# Reading an antibody interface on a tail terminator

Our starting design was an antibody Fv that sat across a helix and the adjoining loop of its target, a tail terminator from Pseudomonadota. The structures and binding effects we will follow were all computed, and none was measured.

Target: MLELEPVLVQRLAALPAFTGWRISGGTDAANRTRVPGADVRMSGANGAAERRTVSQLQFVWTVGLVVSRGDNAAGELGAAMRAALGALHNWRPGNVAGQEWTELQFANVREAAFSESGLAGFEISFTTTTLVPGQT

Starting design: VH: EVQLVQSGAEVKKPGSSVKVSCKASGGTFSSYLYSWVRQAPGQGLEWMGGILPVIGEANYAQKFQGRVTITADESTSTAYMELSSLRSEDTAVYYCARGQQDDKFLLDSWGQGTLVTVSS VL: NFMLTQPHSVSESPGKTVTISCTRSSGSIGDYFIYWYQQRPGSAPTTVIYRNSKRASGVPDRFSGSIDSSSNSASLTISGLKTEDEADYYCQSPGDGLLSMVFGGGTKLTVL

Predicted structure:
């Protein structure tokens, strides 16, 4: 299930808008203080829909984007957000490590909160569903 | 040391296909962007397409869409480019090039090139 | 997708300074990083400048790269020109889309 994390990280890294960005997964040992940065994490999972379809799990994947505040921050974030949405919304990962994933669907975006006042960012969340035989 | 070793020169007839290999050594094969770039005699560099094996996706320049197929075999650390419906204008040196892991668009390693000659 | 336009050729005397331009046809030159490659006859290209202005390992300080938003272009500048600098030079950028790349048409530098 977390095997989708490196696939998402590498997909973002292959987008021109993220050239020069630090792109990290939630389970890797990367230095997350470098900006501009993108952080990919699985932020939650929901059980099957109320229709009780067997072996259906919905996962929430979040892409956190962070830049330094300044004259270019809105442009940098806007370009990165458009690129992430274009690459991930309606994109089907397919089979990853024996699990079949449905198309990612945009769920929400929210402003990220930072303790350091020199940073600005947004978090973009997507949902995707996996159907895994024999798992509930 | 990273090295990219390409298959040898080929002579092809118009209408046929060619498949060029690019064997990578050094580093983790699957996490690099492998690009194919060709150069006709006396001409500039032309990006044909690329593959990032870890995401299982290839993409192509519009000019070659429908004629080029780029694949990778992780078990042999080898990328392939196949160009079909060859014409005399496809006579060129075909390079594979590898992006850096931290900057996939910096083509830091290049193969030696493979001359493909298309003649009747 | 956009194009990167370079002069077909430039020439200059040893010891002088030459500038090779790379103009982006649409969108902003600042949207993506610009990379510069040197190619000598019969050889594969090698990296000279990456991320607009950073020199690759082993590249002399006389090579520099810059971006100019007003002309929507990048420039490779070679000062103290040497005969060994005679080569073809290409600019390159990521293109629009996943994995995509764009090369400039290339510039033949002649050192007279």
């Amino acid at each position: 299930m977390l095997e989708l994390e490196p696939v998402l990280v590498q997909r973002l890294a292959a987008l021109p808008a993220f050239t020069g960005w630090r792109i990290s997964g939630g389970t890797d040992a990367a230095n997350r203080t470098r900006v501009p940065g993108a952080d990919v994490r699985m932020s939650g999972a929901n059980g099957a829909a109320e229709r009780r379809t067997v072996s259906q799990l919905q996962f929430v994947w979040t892409v956190g984007l962070v830049v330094s505040r300044g004259d270019n921050a809105a442009g940098e974030l806007g370009a990165a957000m458009r690129a992430a949405l274009g690459a991930l919304h309606n994109w089907r990962p397919g089979n990853v490590a024996g699990q079949e994933w449905t198309e990612l669907q945009f769920a929400n975006v929210r402003e990220a909160a930072f303790s350091e006042s020199g940073l600005a960012g947004f978090e973009i969340s997507f949902t995707t569903t996996t159907l895994v035989p024999g798992q509930t | 040391e990273v090295q990219l070793v390409q298959s040898g020169a080929e002579v092809k007839k118009p209408g046929s296909s060619v498949k060029v290999s690019c064997k990578a050594s050094g580093g983790t094969f699957s996490s690099y962007l492998y690009s194919w770039v060709r150069q006709a005699p006396g001409q500039g560099l032309e990006w044909m397409g690329g593959i990032l094996p870890v995401i299982g996706e290839a993409n192509y320049a519009q000019k070659f869409q429908g004629r080029v197929t780029i694949t990778a075999d992780e078990s042999t650390s080898t990328a392939y480019m196949e160009l079909s419906s060859l014409r005399s204008e496809d006579t060129a040196v075909y390079y594979c090039a590898r992006g850096q892991q931290d900057d996939k668009f910096l083509l830091d390693s290049w193969g030696q090139g493979t001359l493909v000659t298309v003649s009747s | 997708n956009f194009m990167l336009t370079q002069p077909h050729s430039v020439s200059e005397s040893p010891g002088k300074t030459v500038t090779i331009s790379c103009t982006r046809s649409s969108g902003s030159i600042g949207d993506y990083f610009i990379y510069w490659y040197q190619q000598r006859p019969g050889s594969a290209p090698t990296t000279v400048i990456y991320r607009n202005s950073k020199r690759a390992s082993g590249v002399p300080d006389r090579f520099s790269g810059s971006i100019d938003s007003s002309s929507n272009s990048a420039s490779l500048t070679i000062s103290g020109l040497k005969t060994e600098d005679e080569a073809d030079y290409y600019c390159q950028s990521p293109g629009d889309g996943l994995l995509s790349m764009v090369f400039g048409g290339g510039t033949k530098l002649t050192v007279l």

Residues are numbered sequentially along each chain, without an antibody numbering scheme. Heavy-chain Leu52, Val54, Ile55 and Lys104 gathered around Gln10 on the target helix, while heavy-chain Glu57 formed a salt bridge with target Arg11 and a hydrogen bond with target Trp91. Where helix became loop, heavy-chain Phe105 and light-chain Leu98 covered target Ala14 and Leu15. Along the loop, light-chain Tyr32 and Pro94 met target Pro16, and light-chain Phe33 lay over target Thr19 and Gly20.

## Round 1: heavy-chain K104P/F105Y

Our model estimated that heavy-chain K104P/F105Y greatly diminished binding relative to the start. Lys104 had hydrogen-bonded to target Gln10 and rested on Ala13 and Ala14, while Phe105 had covered target Ala14, Leu15 and Pro16. The variant could not be placed reliably. Proline cannot supply that hydrogen bond, and tyrosine brings a hydroxyl to a nonpolar patch, so either could have contributed. The start remained the current lead.

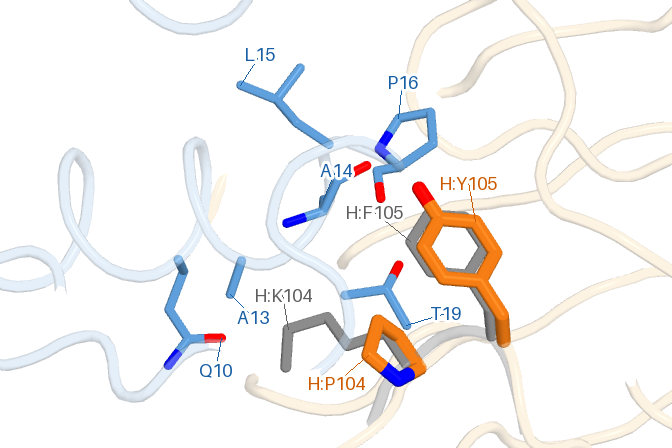
Heavy-chain K104P/F105Y laid onto the earlier pose near target Gln10, Ala14 and Pro16, with old side chains gray, new ones orange and target residues blue. Only one of the repeated predictions is pictured each time, with dashes for its possible hydrogen bonds; the text goes by what most predictions agree on, which may be fewer bonds.

## Round 2: light-chain R51K

Predicted affinity after light-chain R51K stood below that of the current lead. Arg51 had only grazed target Gly20, and the lysine variant had no dependable pose. With the positive charge preserved, so faint a contact did not explain the loss. Arginine stayed.

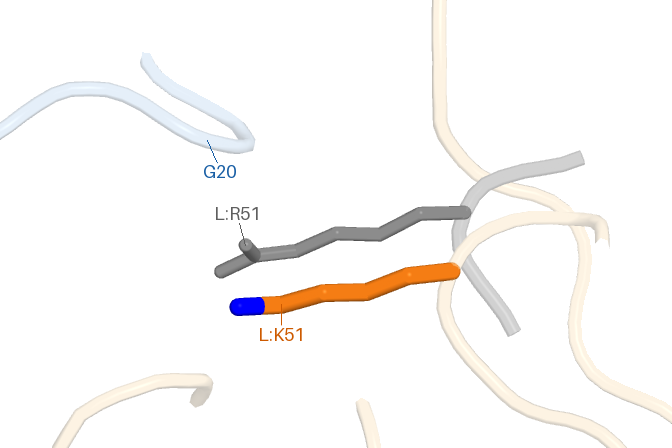
Light-chain R51K beside target Gly20.

## Round 3: light-chain Y32R

Against the target, light-chain Y32R made for a far better predicted binder. Tyrosine had leaned on target Pro16, and arginine did the same. Its long aliphatic stem can lie against a proline ring, but an unchanged contact cannot tell us why the gain was so large. This variant became the current lead.

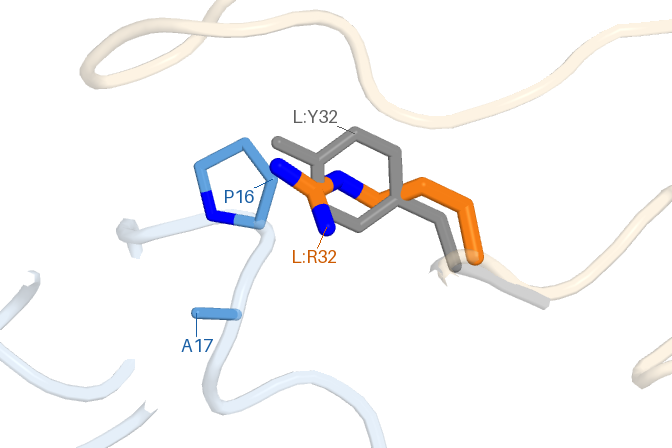
Light-chain Y32R with target Pro16 and Ala17.

## Round 4: light-chain L98I

The computed effect of light-chain L98I on binding, judged against the current lead, was roughly neutral. Both side chains nestled against target Arg11, Ala14 and Leu15, suggesting that this patch accepted different branching when size and hydrophobicity were preserved. Leucine was retained.

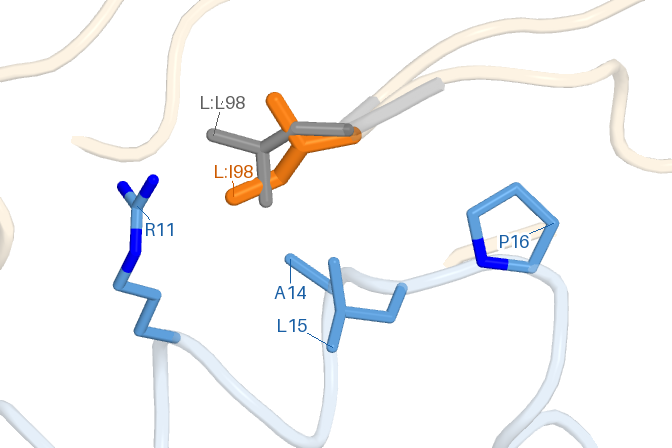
Light-chain L98I among target Arg11, Ala14, Leu15 and Pro16.

## Round 5: light-chain G97E

With light-chain G97E, the binder was predicted to hold the target more firmly. Glycine and glutamate each merely brushed target Pro16, so the contacts offered no explanation. Replacing a flexible glycine may have steadied the binder loop that carried Leu98. The substitution joined Y32R in the current lead.

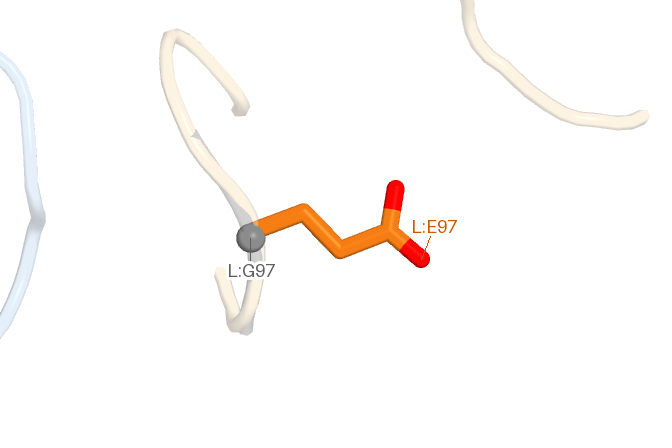
Light-chain G97E, with no target residue near enough to be drawn.

## Round 6: heavy-chain L52Y

Modeling suggested that heavy-chain L52Y, versus the current lead, loosened binding severely. Leu52 had rested against target Gln10, whereas the tyrosine variant found no convincing placement. A longer, rigid ring may have been too much for the space beside the helix. Leucine stayed.

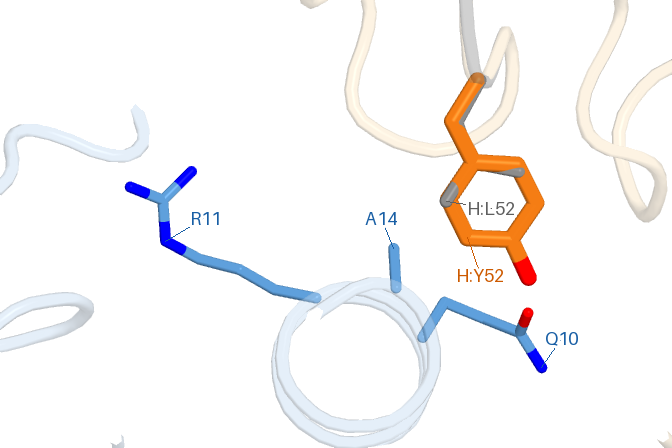
Heavy-chain L52Y laid onto the earlier pose, with target Gln10, Arg11 and Ala14.

## Round 7: heavy-chain K104I/light-chain R51H

Our model estimated that heavy-chain K104I/light-chain R51H sharply diminished binding. The antibody sat differently. Where Lys104 had engaged target Gln10, Ala13 and Ala14, Ile104 lay against target Phe106 and Asn108 and made a backbone-to-backbone hydrogen bond with target Ala107. Light-chain His51 had no consistent contact in place of arginine's faint touch on target Gly20.

Losing the lysine's hydrogen bond may have released the helix, though this round could not separate the two substitutions. Neither was kept.

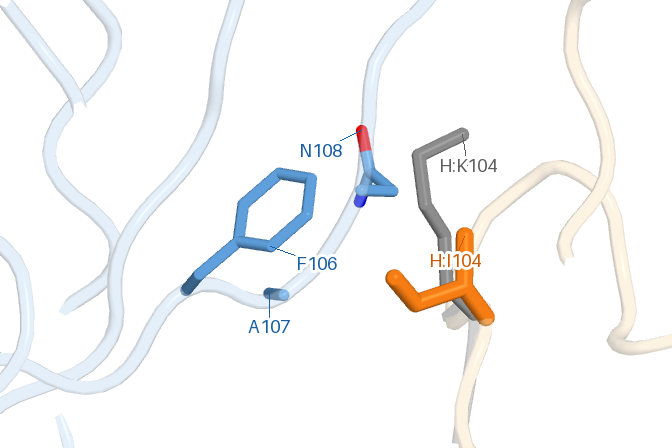
Heavy-chain K104I near target Phe106, Ala107 and Asn108, with the old binder laid onto the new pose.

## Round 8: heavy-chain F105Y

Computed affinity after heavy-chain F105Y, this time alone, stood far below that of the current lead. Phenylalanine had spanned target Ala14, Leu15 and Pro16. Tyrosine kept only Ala14, adding a hydrogen bond to its backbone.

Now notice what happened elsewhere. Heavy-chain Leu52 lost target Gln10, light-chain Leu98 lost target Arg11, and light-chain Leu99 lost its backbone hydrogen bond with target Ala14. Accommodating one hydroxyl apparently disturbed the fit of both chains. Phenylalanine stayed.

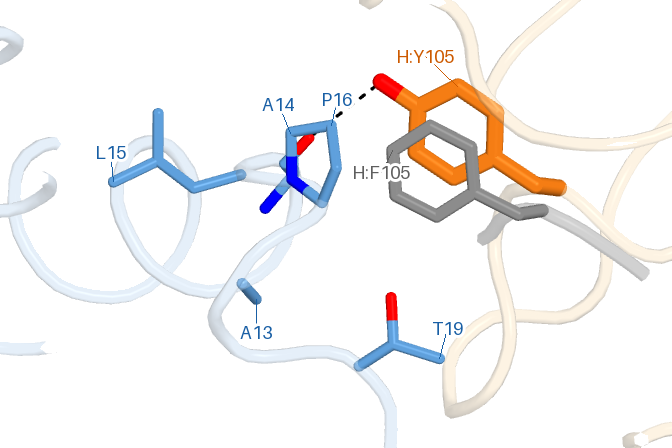
Heavy-chain F105Y with target Ala14, Leu15 and Pro16.

## Round 9: light-chain F33W

Light-chain F33W made for a worse predicted binder than the current lead. Tryptophan lay over target Thr19 and Gly20 just as phenylalanine had, so the contacts left the decline unexplained. Perhaps the larger ring fitted less comfortably against the loop. It was not carried forward.

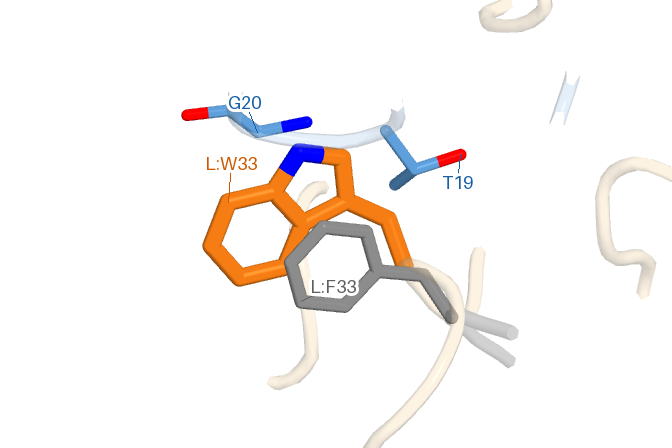
Light-chain F33W beside target Thr19 and Gly20.

## Round 10: heavy-chain I55G/light-chain D96I

The predicted effect of heavy-chain I55G/light-chain D96I on binding was a large reduction. Ile55 had fitted against target Val7, Gln10 and Arg11, while Asp96 had only skimmed target Pro16. No trustworthy pose emerged afterward. Stripping a hydrophobic side chain from the helix face was a plausible cost, but losing the aspartate could also have mattered. The current lead stood.

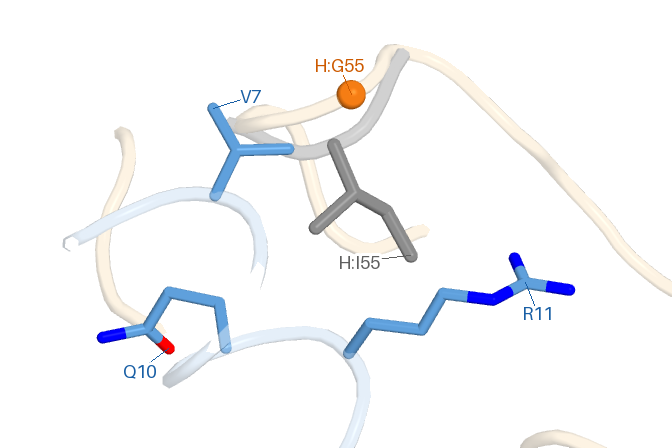
Heavy-chain I55G with target Val7, Gln10 and Arg11.

## Round 11: light-chain L98A

With light-chain L98A, the binder was expected to hold the target far less firmly. Leucine had reached target Arg11, Ala14 and Leu15, and the alanine variant's placement was uncertain. Recall that isoleucine had been tolerated here. Together, these rounds suggested a need for more nonpolar bulk than a methyl group provides. Leucine stayed.

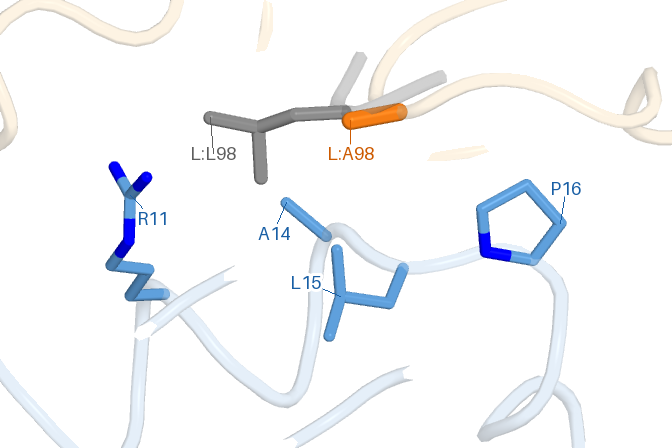
Light-chain L98A among target Arg11, Ala14, Leu15 and Pro16.

## Round 12: heavy-chain V54I/light-chain R32I

The modeled complex suggested that heavy-chain V54I/light-chain R32I, versus the current lead, tightened binding. Val54 had touched target Gln10, and isoleucine, one carbon larger, kept that contact while also reaching target Pro6. Meanwhile, light-chain Ile32 gave up arginine's packing against target Pro16 and found no lasting partner.

Broader nonpolar coverage of the helix may have helped, but neither substitution was tested alone. Both entered the current lead.

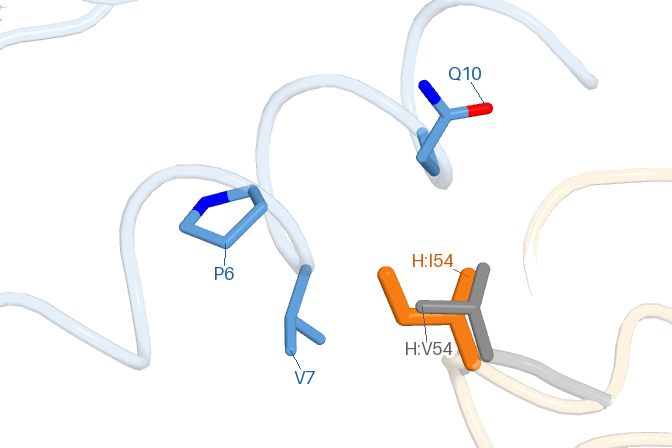
Heavy-chain V54I with target Pro6, Val7 and Gln10.

## Round 13: heavy-chain K104Y

Our model estimated that heavy-chain K104Y greatly diminished binding. Again the pose changed. In place of lysine's contacts with target Gln10, Ala13 and Ala14, tyrosine lay along target Phe106, Ala107 and Asn108, with hydrogen bonds to the backbones of target Ala107 and Val109.

This time the shift followed from position 104 alone. Lysine, which was retained, probably suited the helix by offering a slender stem to the alanines and a polar tip to the glutamine.

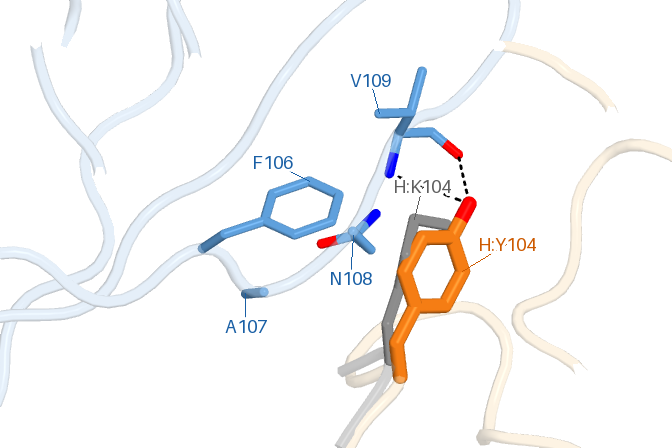
Heavy-chain K104Y near target Phe106 through Val109, with the old binder laid onto the new pose.

## Round 14: heavy-chain I55F

Predicted affinity after heavy-chain I55F fell far below that of the current lead. Isoleucine's fit against target Val7, Gln10 and Arg11 gave way to a complex that could not be modeled with confidence. Hydrophobicity alone seemed insufficient, perhaps because a broad ring crowded the helix. Isoleucine stayed.

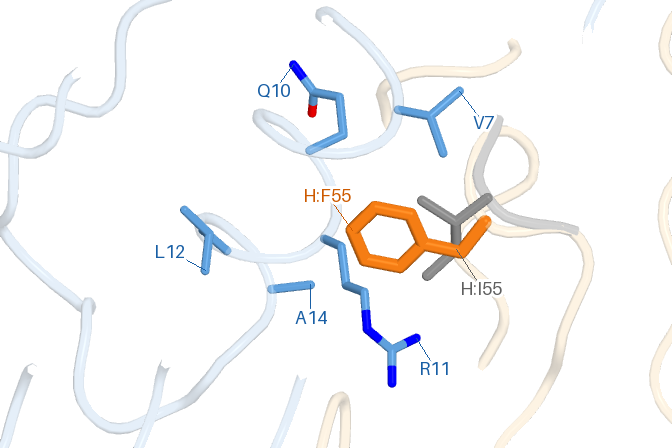
Heavy-chain I55F laid onto the earlier pose, with target Val7, Gln10 and Arg11.

## Round 15: heavy-chain I55K

Against the target, heavy-chain I55K made for a far worse predicted binder. No reliable pose was found. In isoleucine's place, lysine would have brought a positive charge close to target Arg11 and the nonpolar Val7, probably a poor match for both. The current lead was unchanged.

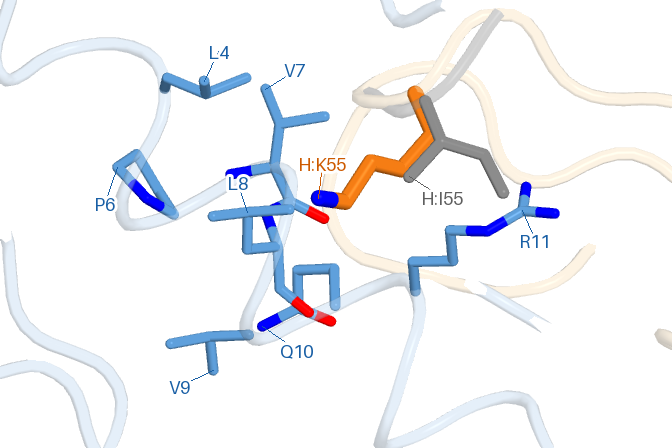
Heavy-chain I55K laid onto the earlier pose, with target residues including Val7, Gln10 and Arg11.

## Round 16: heavy-chain Q100W/F105T

The computed effect of heavy-chain Q100W/F105T, judged against the current lead, was a steep reduction in binding. Gln100 had made no persistent target contact, Phe105 had covered target Ala14, Leu15 and Pro16, and the variant's pose was unresolved. Threonine may have been too small for that patch, or tryptophan may have distorted the binder's loop. Neither was kept.

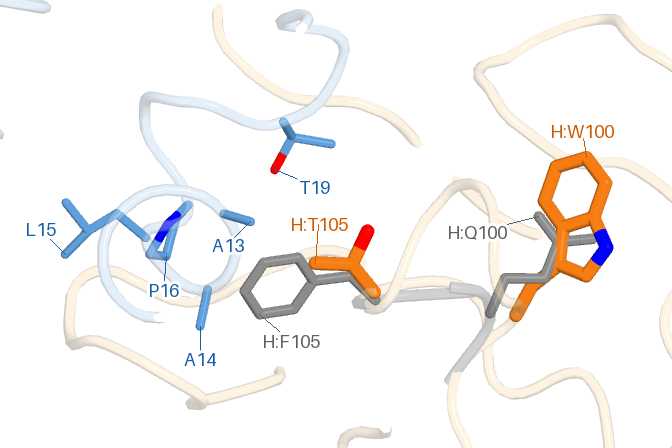
Heavy-chain Q100W/F105T laid onto the earlier pose, with target Ala14, Leu15 and Pro16.

## Round 17: heavy-chain I55Q

With heavy-chain I55Q, the binder was predicted to hold the target less firmly. Glutamine stayed against target Arg11 and hydrogen-bonded to it, but lost isoleucine's contacts with target Val7 and Gln10. Other residues gained packing: heavy-chain Ser31 and Lys104 against target Gln10, and heavy-chain Ile54 against target Val7. These additions apparently did not repay the lost nonpolar fit, and isoleucine stayed.

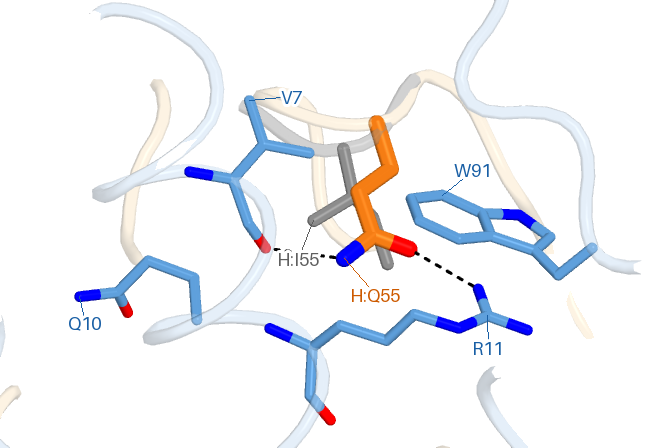
Heavy-chain I55Q with target Val7, Gln10, Arg11 and Trp91.

## The final design

The best design overall came from round 12. It differed from the start by heavy-chain V54I and light-chain Y32I/G97E, had a confidently modeled interface, and was predicted to bind far better.

Final design: VH: EVQLVQSGAEVKKPGSSVKVSCKASGGTFSSYLYSWVRQAPGQGLEWMGGILPIIGEANYAQKFQGRVTITADESTSTAYMELSSLRSEDTAVYYCARGQQDDKFLLDSWGQGTLVTVSS VL: NFMLTQPHSVSESPGKTVTISCTRSSGSIGDIFIYWYQQRPGSAPTTVIYRNSKRASGVPDRFSGSIDSSSNSASLTISGLKTEDEADYYCQSPGDELLSMVFGGGTKLTVL

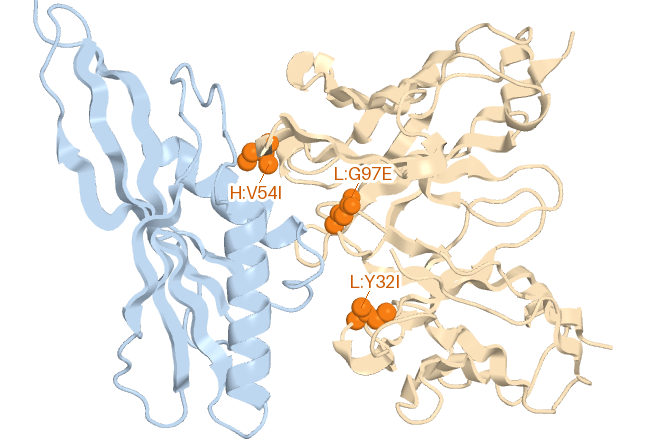
The whole final complex, with the target pale blue, the binder pale orange and the side chains that differ from the start as orange spheres.

## What this target wants from a binder

So what did the predictions favor? On the helix, they favored branched aliphatic side chains at heavy-chain 52, 54 and 55, together covering target Pro6, Val7, Gln10 and Arg11, and lysine at heavy-chain 104 to bond with target Gln10. At the helix end, they favored phenylalanine at heavy-chain 105 and leucine or isoleucine at light-chain 98. Heavy-chain Glu57 and light-chain Pro94 and Leu99 also held their contacts in the final design, though they were never varied.

Toward the light-chain edge, the predictions preferred phenylalanine to tryptophan at 33, arginine to lysine at 51, and glutamate to glycine at 97. Arginine beat tyrosine at 32, yet the best design did without it.

The choices to avoid, by these predictions, were tyrosine at heavy-chain 52, 104 or 105, a ring, a positive charge or a polar amide at heavy-chain 55, and a very small side chain at light-chain 98. Where a new hydrogen bond came at the expense of close nonpolar packing, the predictions favored keeping the packing.